# A minibinder against a KEOPS complex subunit, mutation by mutation

The surface covered by the binder had two parts: the exposed edge of a β-strand, and a neighbouring helix that was hydrophobic at one end and increasingly charged toward the other. It belonged to a KEOPS complex subunit from Methanobacteriaceae. All structures here were computed, and every binding outcome was a prediction from them, not a measurement.

Target sequence: MKVKTKITFTYSDNKNAQIAYNSLYPDNEGFIESKVENNKLICYIENEKISTVLNTIEDLIQCEKVIEVTSKIV

Starting binder, 90 residues: SPSTITLEASANGKTRVATFPIGPPPPPGEGERERRLKRAIVRAIAILALLASDEDEEEVRELERRLRERAREVGAEDVLEEYEEAKRRR

Structure prediction before any mutation:
């Protein structure tokens, strides 16, 4: 079974989307591609195991918590 | 901080799309944004479990186990009930 996922994070502006893009590091899975369009960070995830896709989604969402804390300091 | 997260997932010839509200400019209360992020994770498990439901019973059982655990931890039992309702409608 092949799972294809597109997860989009919508920000208030392009600057915040770029900060998020630069802060996200999907580790060496080979199934993840990301880009910024306007105020959106778009991530594409593909894998034959749903559990792997879910783990990646969870990691990306948890990274947003870290980015939010860092942004408030700056 | 994102204001929304949109998830589009495809498997088994099916596609499911959901948008998870996270917040406008900072929500009141310290933990509200974190709670919404955690709820988004629970909803993602449910969506993936529905996509898997017809082909891989072993993986569905595992996803359902994770769904129940996370829903209880986060206090998102409403998401679990939505999942069960959607499963019956298949």
């Amino acid at each position: 079974m092949k799972v294809k996922t597109k997860i989009t994070f919508t920000y208030s502006d392009n600057k915040n989307a770029q900060i998020a893009y630069n802060s996200l590091y999907p580790d060496n899975e080979g199934f993840i591609e990301s880009k910024v369009e306007n105020n959106k960070l778009i991530c594409y995830i593909e894998n034959e195991k749903i559990s792997t896709v879910l783990n990646t989604i969870e990691d990306l969402i948890q990274c947003e918590k870290v980015i939010e804390v860092t942004s408030k300091i700056v | 901080s994102p204001s929304t997260i949109t998830l589009e997932a495809s498997a088994n010839g099916k596609t499911r799309v959901a948008t998870f509200p996270i917040g406008p400019p900072p929500p009141p209360g310290e933990g509200e944004r974190e709670r919404r992020l955690k709820r988004a994770i629970v909803r993602a498990i449910a969506i993936l479990a529905l996509l898997a439901s017809d082909e891989d019973e072993e993986e569905v059982r595992e996803l359902e186990r994770r769904l129940r655990e996370r829903a209880r931890e986060v206090g998102a039992e409403d998401v679990l009930e939505e999942y069960e309702e959607a499963k019956r409608r298949r």

The binder's first strand paired with the target's edge from K4 to T10. Its first two helices lay against target I50, L54 and I61 and formed salt bridges with target E58, K65 and E68. Each variant was made from the best design so far, called the reference, and compared with it.

## A52Y

With A52Y, predicted binding got worse. Binder A52, in the first helix, had only grazed target M1 and I50, whereas tyrosine packed against both and against V3. However, binder A11 lost its contact with target M1, and binder E59 lost its hydrogen bonds to the backbone of target I50 and S51. The ring probably made room for itself at its neighbours' expense.

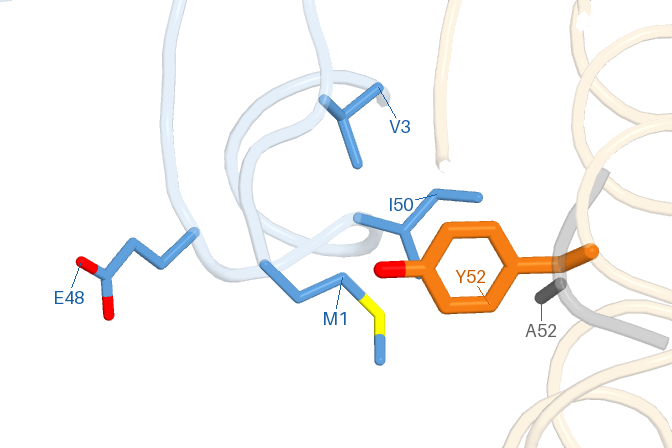
A52Y beside target M1, V3, E48 and I50, with the old side chain gray, the new one orange and target residues blue. Dashes in these pictures mark polar contacts in a single prediction; the text goes by what most predictions agree on, which may be fewer bonds.

## R66M

The R66M variant was predicted to bind more weakly than the reference. From the second helix, binder R66 had rested on target L54, hydrogen-bonded to N55 and formed a salt bridge with E58. Methionine kept only the packing. Binder L7 gained a contact with target I57, but this apparently could not replace the two polar interactions.

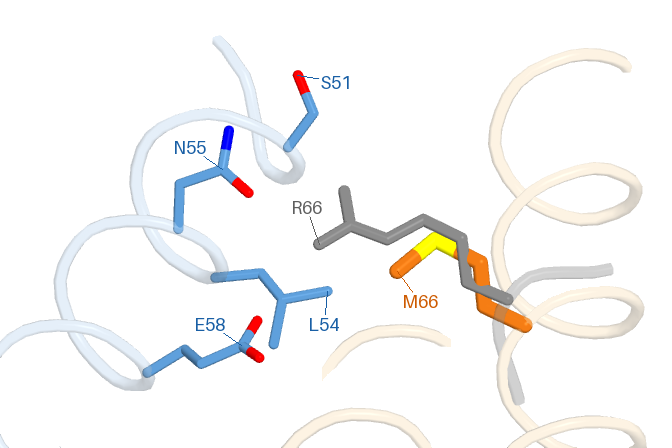
R66M with target S51, L54, N55 and E58.

## P27L

With P27L, computed binding came out stronger, and this variant became the reference. The position lay in a binder loop, where neither proline nor leucine made a lasting contact with the target, so the contacts did not explain the gain.

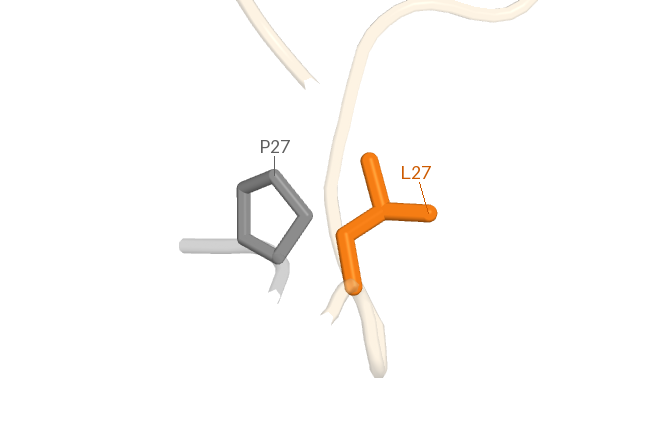
P27L, with no target residue near enough to draw.

## L7I

The modelled interface for L7I was poorer than the reference's. In the pairing strand, binder L7 had leaned on target T5, while the isoleucine leaned on target I7 instead. Isoleucine generally suits strands, but branching next to the backbone may have put its bulk in a less useful place.

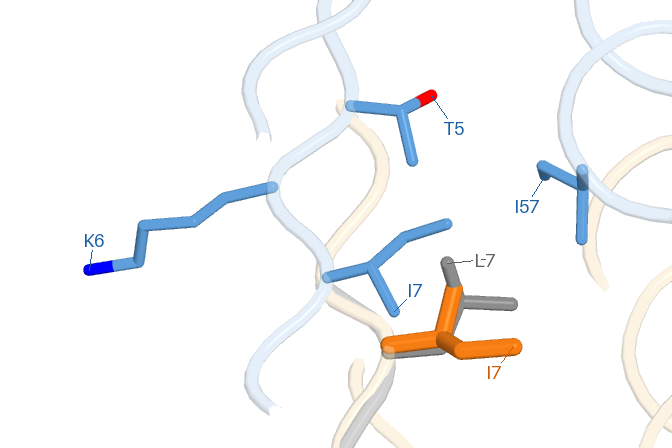
L7I among target T5, K6, I7 and I57.

## E55P

With E55P in place, predicted binding stayed about level, and the mutation was not kept. Binder E55, in the first helix, had touched target M1. Proline gave that up, while binder A11 gained a contact with target V3. Either the M1 contact mattered little or the two changes offset each other.

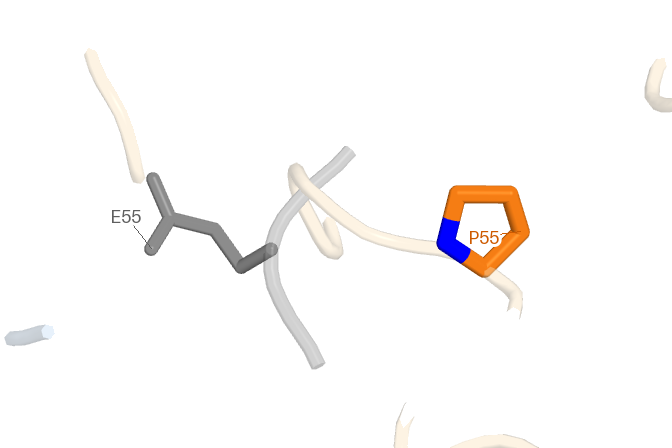
E55P, with the old binder laid onto the new pose and no target residue near enough to draw.

## P2E, S10Q, I45V and A52Y

The variant combining P2E, S10Q, I45V and A52Y was expected to bind far less tightly than the reference. Binder P2 had nestled against target F9, Y11 and E64, but glutamate merely brushed T10, and neighbouring binder S3 lost its hydrogen bonds to that threonine. Binder Q10 kept the backbone pairing with target K4, V45 still met target L54, and Y52 again covered target M1, V3 and I50.

New polar contacts with target E64 and E68 did not rescue the variant. Placing a carboxylate beside aromatic rings and another acid was a plausible cause of the drop, though the four effects could not be separated.

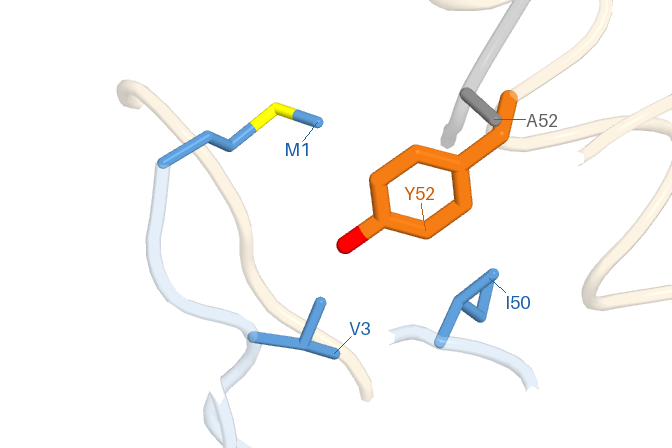
A52Y, one of the four mutations, with target M1, V3 and I50.

## P2L

When it came to P2L, predicted binding improved, making this the new reference. Leucine preserved the packing against target F9, Y11 and E64 and added a backbone hydrogen bond to target E68. Binder S1 left E68 and paired with target S12, although binder S3 and T4 each lost a hydrogen bond to target T10. Proline has no backbone NH, so the gain may have come from supplying that donor while staying hydrophobic.

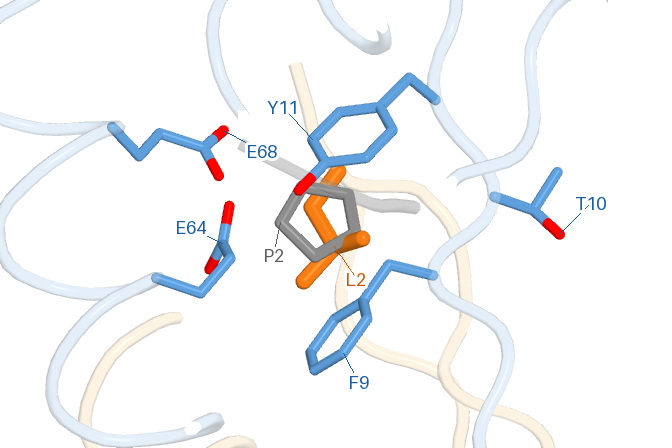
P2L with target F9, T10, Y11, E64 and E68.

## S10T

The S10T variant showed predicted binding on par with the reference, and serine stayed. Both residues paired with target K4 through the backbone, an interaction that presumably depended little on the side chain.

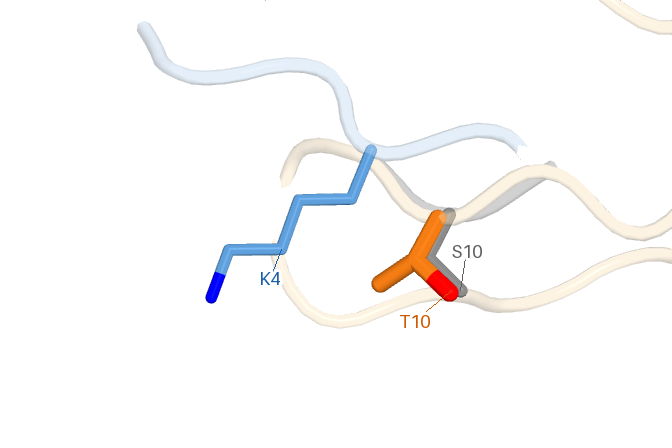
S10T opposite target K4.

## L7I on the P2L background

With L7I on this reference, computed binding came out far weaker. Here binder L7 only lightly touched target T5, K6, I7 and I57, and isoleucine again settled on target I7. Contacts gained elsewhere, with target T10 and M1, did not compensate. Leucine's shape seemed to matter, though the contacts did not explain so large a loss.

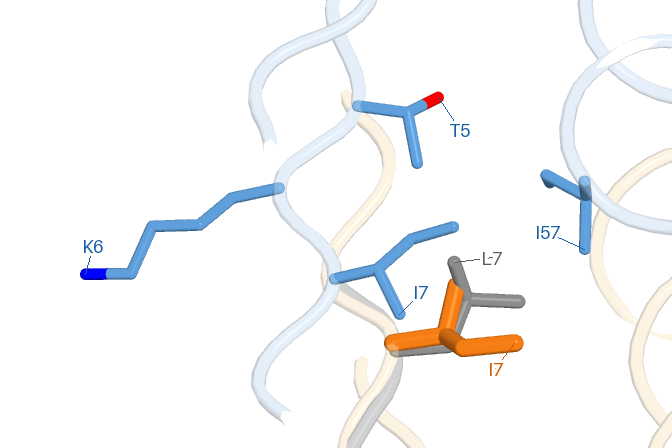
L7I on the P2L background, with target T5, K6, I7 and I57.

## R33W

For R33W, the predicted interface was worse than the reference's. Binder R33, in the first helix, had packed against target E68 and formed a salt bridge with it. Tryptophan lay across target K65 and E68 but could not pair with either charge. Even with binder A11 and E55 now touching target M1, extra packing seemed a poor exchange for the salt bridge.

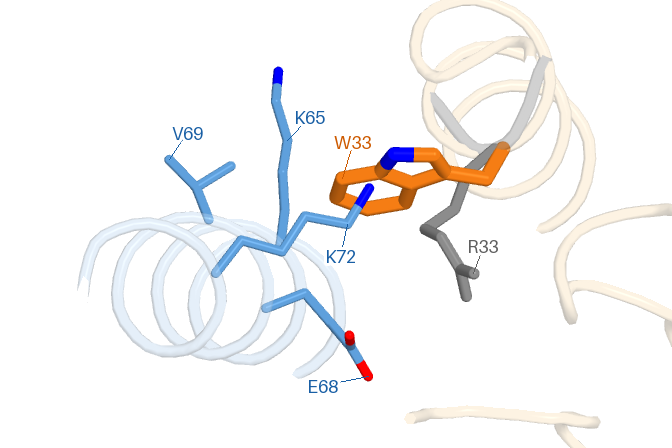
R33W with target K65, E68, V69 and K72.

## E8D

With E8D in place, modelled binding held roughly steady, and glutamate was retained. This binder strand position kept its backbone hydrogen bonding to target K6, which probably explained why a shorter side chain was tolerated.

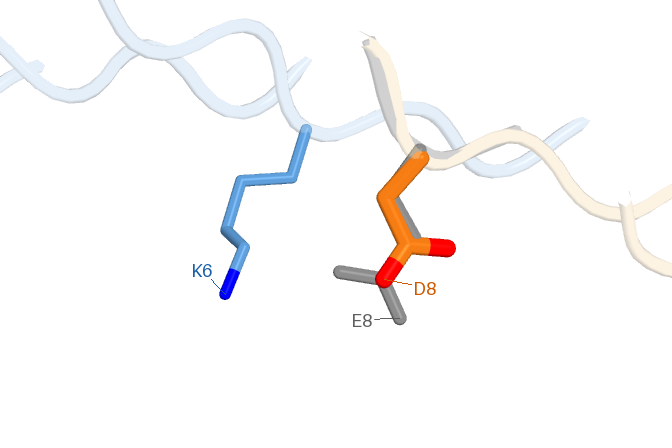
E8D opposite target K6.

## L2V, T4S, E32A and L37R

The variant carrying L2V, T4S, E32A and L37R was predicted to bind more tightly, and all four mutations went forward. Binder V2 kept leucine's contacts, S4 kept the backbone pairing with target T10, and position 32 had no persistent target contact before or after.

In the first helix, R37 packed against target I61 and K65 as leucine had, and added salt bridges to target E64 and E68. Elsewhere, binder E8 gained a salt bridge to target K6, and binder R33 lost its packing against E68. Arginine's aliphatic stem and charged tip made L37R an attractive explanation, but no variant tested it alone.

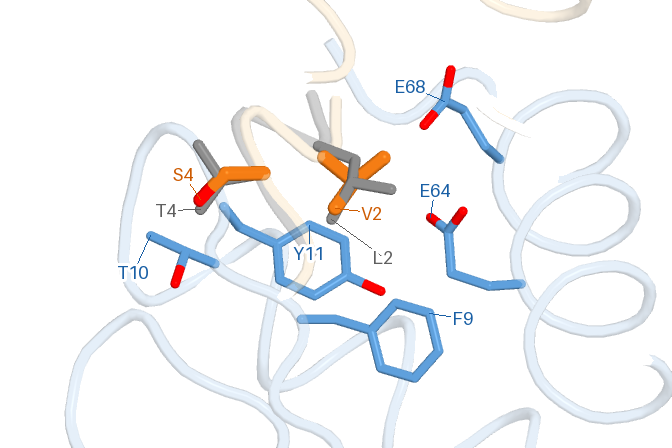
L2V and T4S with target F9, T10, Y11, E64 and E68.

## I45R

As for I45R, predicted binding got far worse. Binder I45, in the first helix, had sat against target L54. Arginine kept that contact and reached target E58 for a salt bridge, but binder R66 lost its hold on target L54 and N55, and binder E59 lost its hydrogen bond to target I50. With binder R66 and R70 already serving E58, another arginine probably crowded the site.

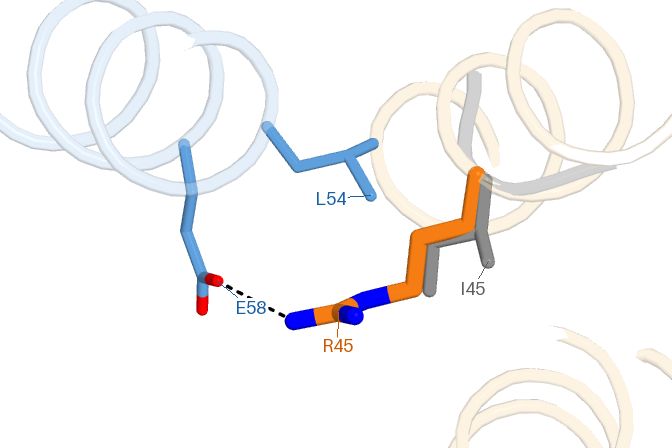
I45R with target L54 and E58.

## L7I on the background containing L37R

This L7I variant was expected to show far weaker binding than the reference. Binder L7 now spanned target T5 on the strand and I57 on the helix, and isoleucine traded both for target I7. Binder E30 also came close to the like charge of target E68. Losses on three backgrounds suggested a specific preference for leucine's shape over its isomer's.

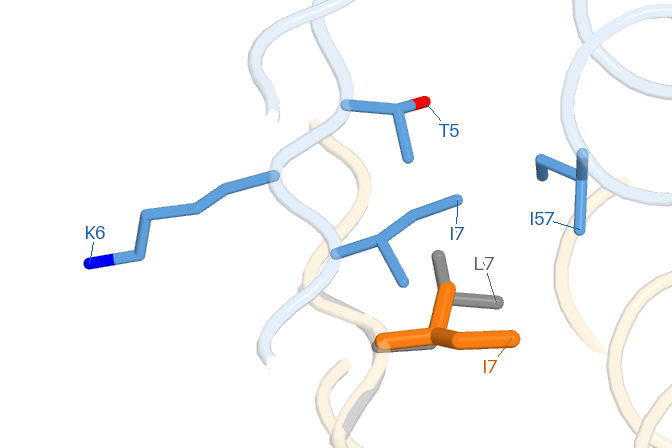
L7I on the background containing L37R, with target T5, K6, I7 and I57.

## A11L, I45R, L48P and R66Y

With A11L, I45R, L48P and R66Y together, computed binding came out far weaker, and the binder shifted on the target. Binder A11 had packed against target V3, whereas leucine only skimmed K2 and V3. Binder positions 45, 48 and 66, which had all met target L54, lost steady contact with the target altogether, and new contacts near target I61, E68 and V69 did not make up for it. Proline may have distorted the first helix, but I45R had also been damaging alone, so no single mutation could take the blame.

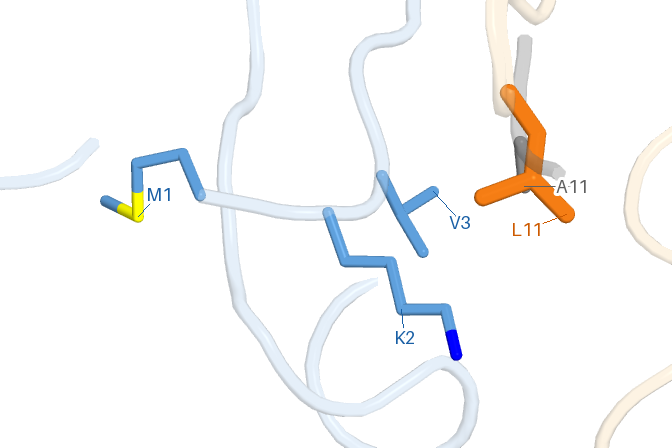
A11L, one of the four mutations, with target M1, K2 and V3.

## E55F

The modelled interface for E55F was about equal to that of the reference, which stayed unchanged. Phenylalanine rested against target M1 just as glutamate had. Together with E55P, this suggested that the binder's side chain here contributed little.

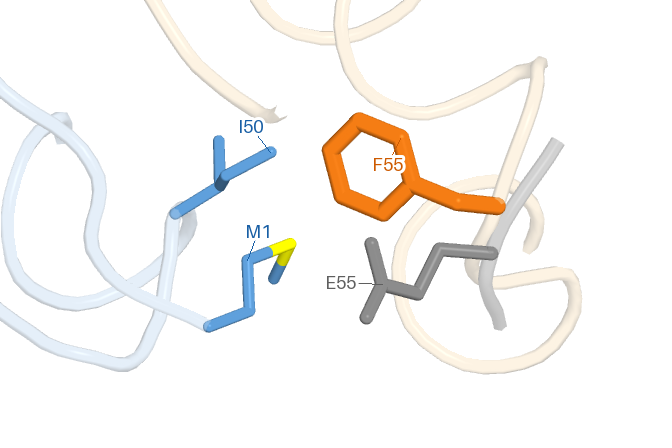
E55F with target M1 and I50.

## The final design and what the target wanted

The best design came from the L2V, T4S, E32A and L37R variant. It differed from the start by P2V, T4S, P27L, E32A and L37R, and was predicted to bind far better, with a confidently modelled interface.

Final sequence: SVSSITLEASANGKTRVATFPIGPPPLPGEGARERRRKRAIVRAIAILALLASDEDEEEVRELERRLRERAREVGAEDVLEEYEEAKRRR

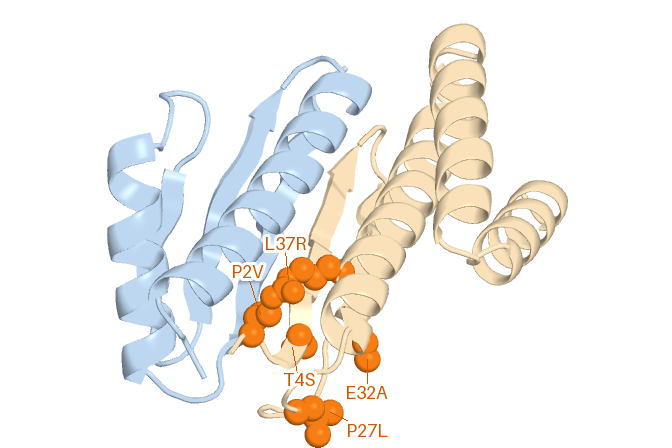
The final complex, with the target pale blue, the binder pale orange and side chains that differ from the start as orange spheres.

The predictions favored a binder strand paired along the target's edge from K4 to S12. Conservative changes were tolerated at binder positions 4, 8 and 10, which bonded mainly through the backbone. Side-chain packing appeared more demanding: leucine or valine suited position 2, against target F9 and Y11, and leucine suited position 7, between target T5 and I57.

Along the target helix, the favored models kept binder I41, I45 and L48 over the hydrophobic run of target I50, L54 and I61. Polar partners surrounded them: binder R33 and R37 at the acidic patch of target E64 and E68, binder E34 at target K65, binder R66 and R70 at target E58, and binder E59 on the backbone of target I50 and S51.

On the binder, the predictions argued against isoleucine at 7, arginine at 45, a bulky ring at 52, and exchanging the salt bridges at 33 or 66 for hydrophobic packing. An acid at 2 and proline at 48 also looked unfavorable, though each was seen only alongside other mutations.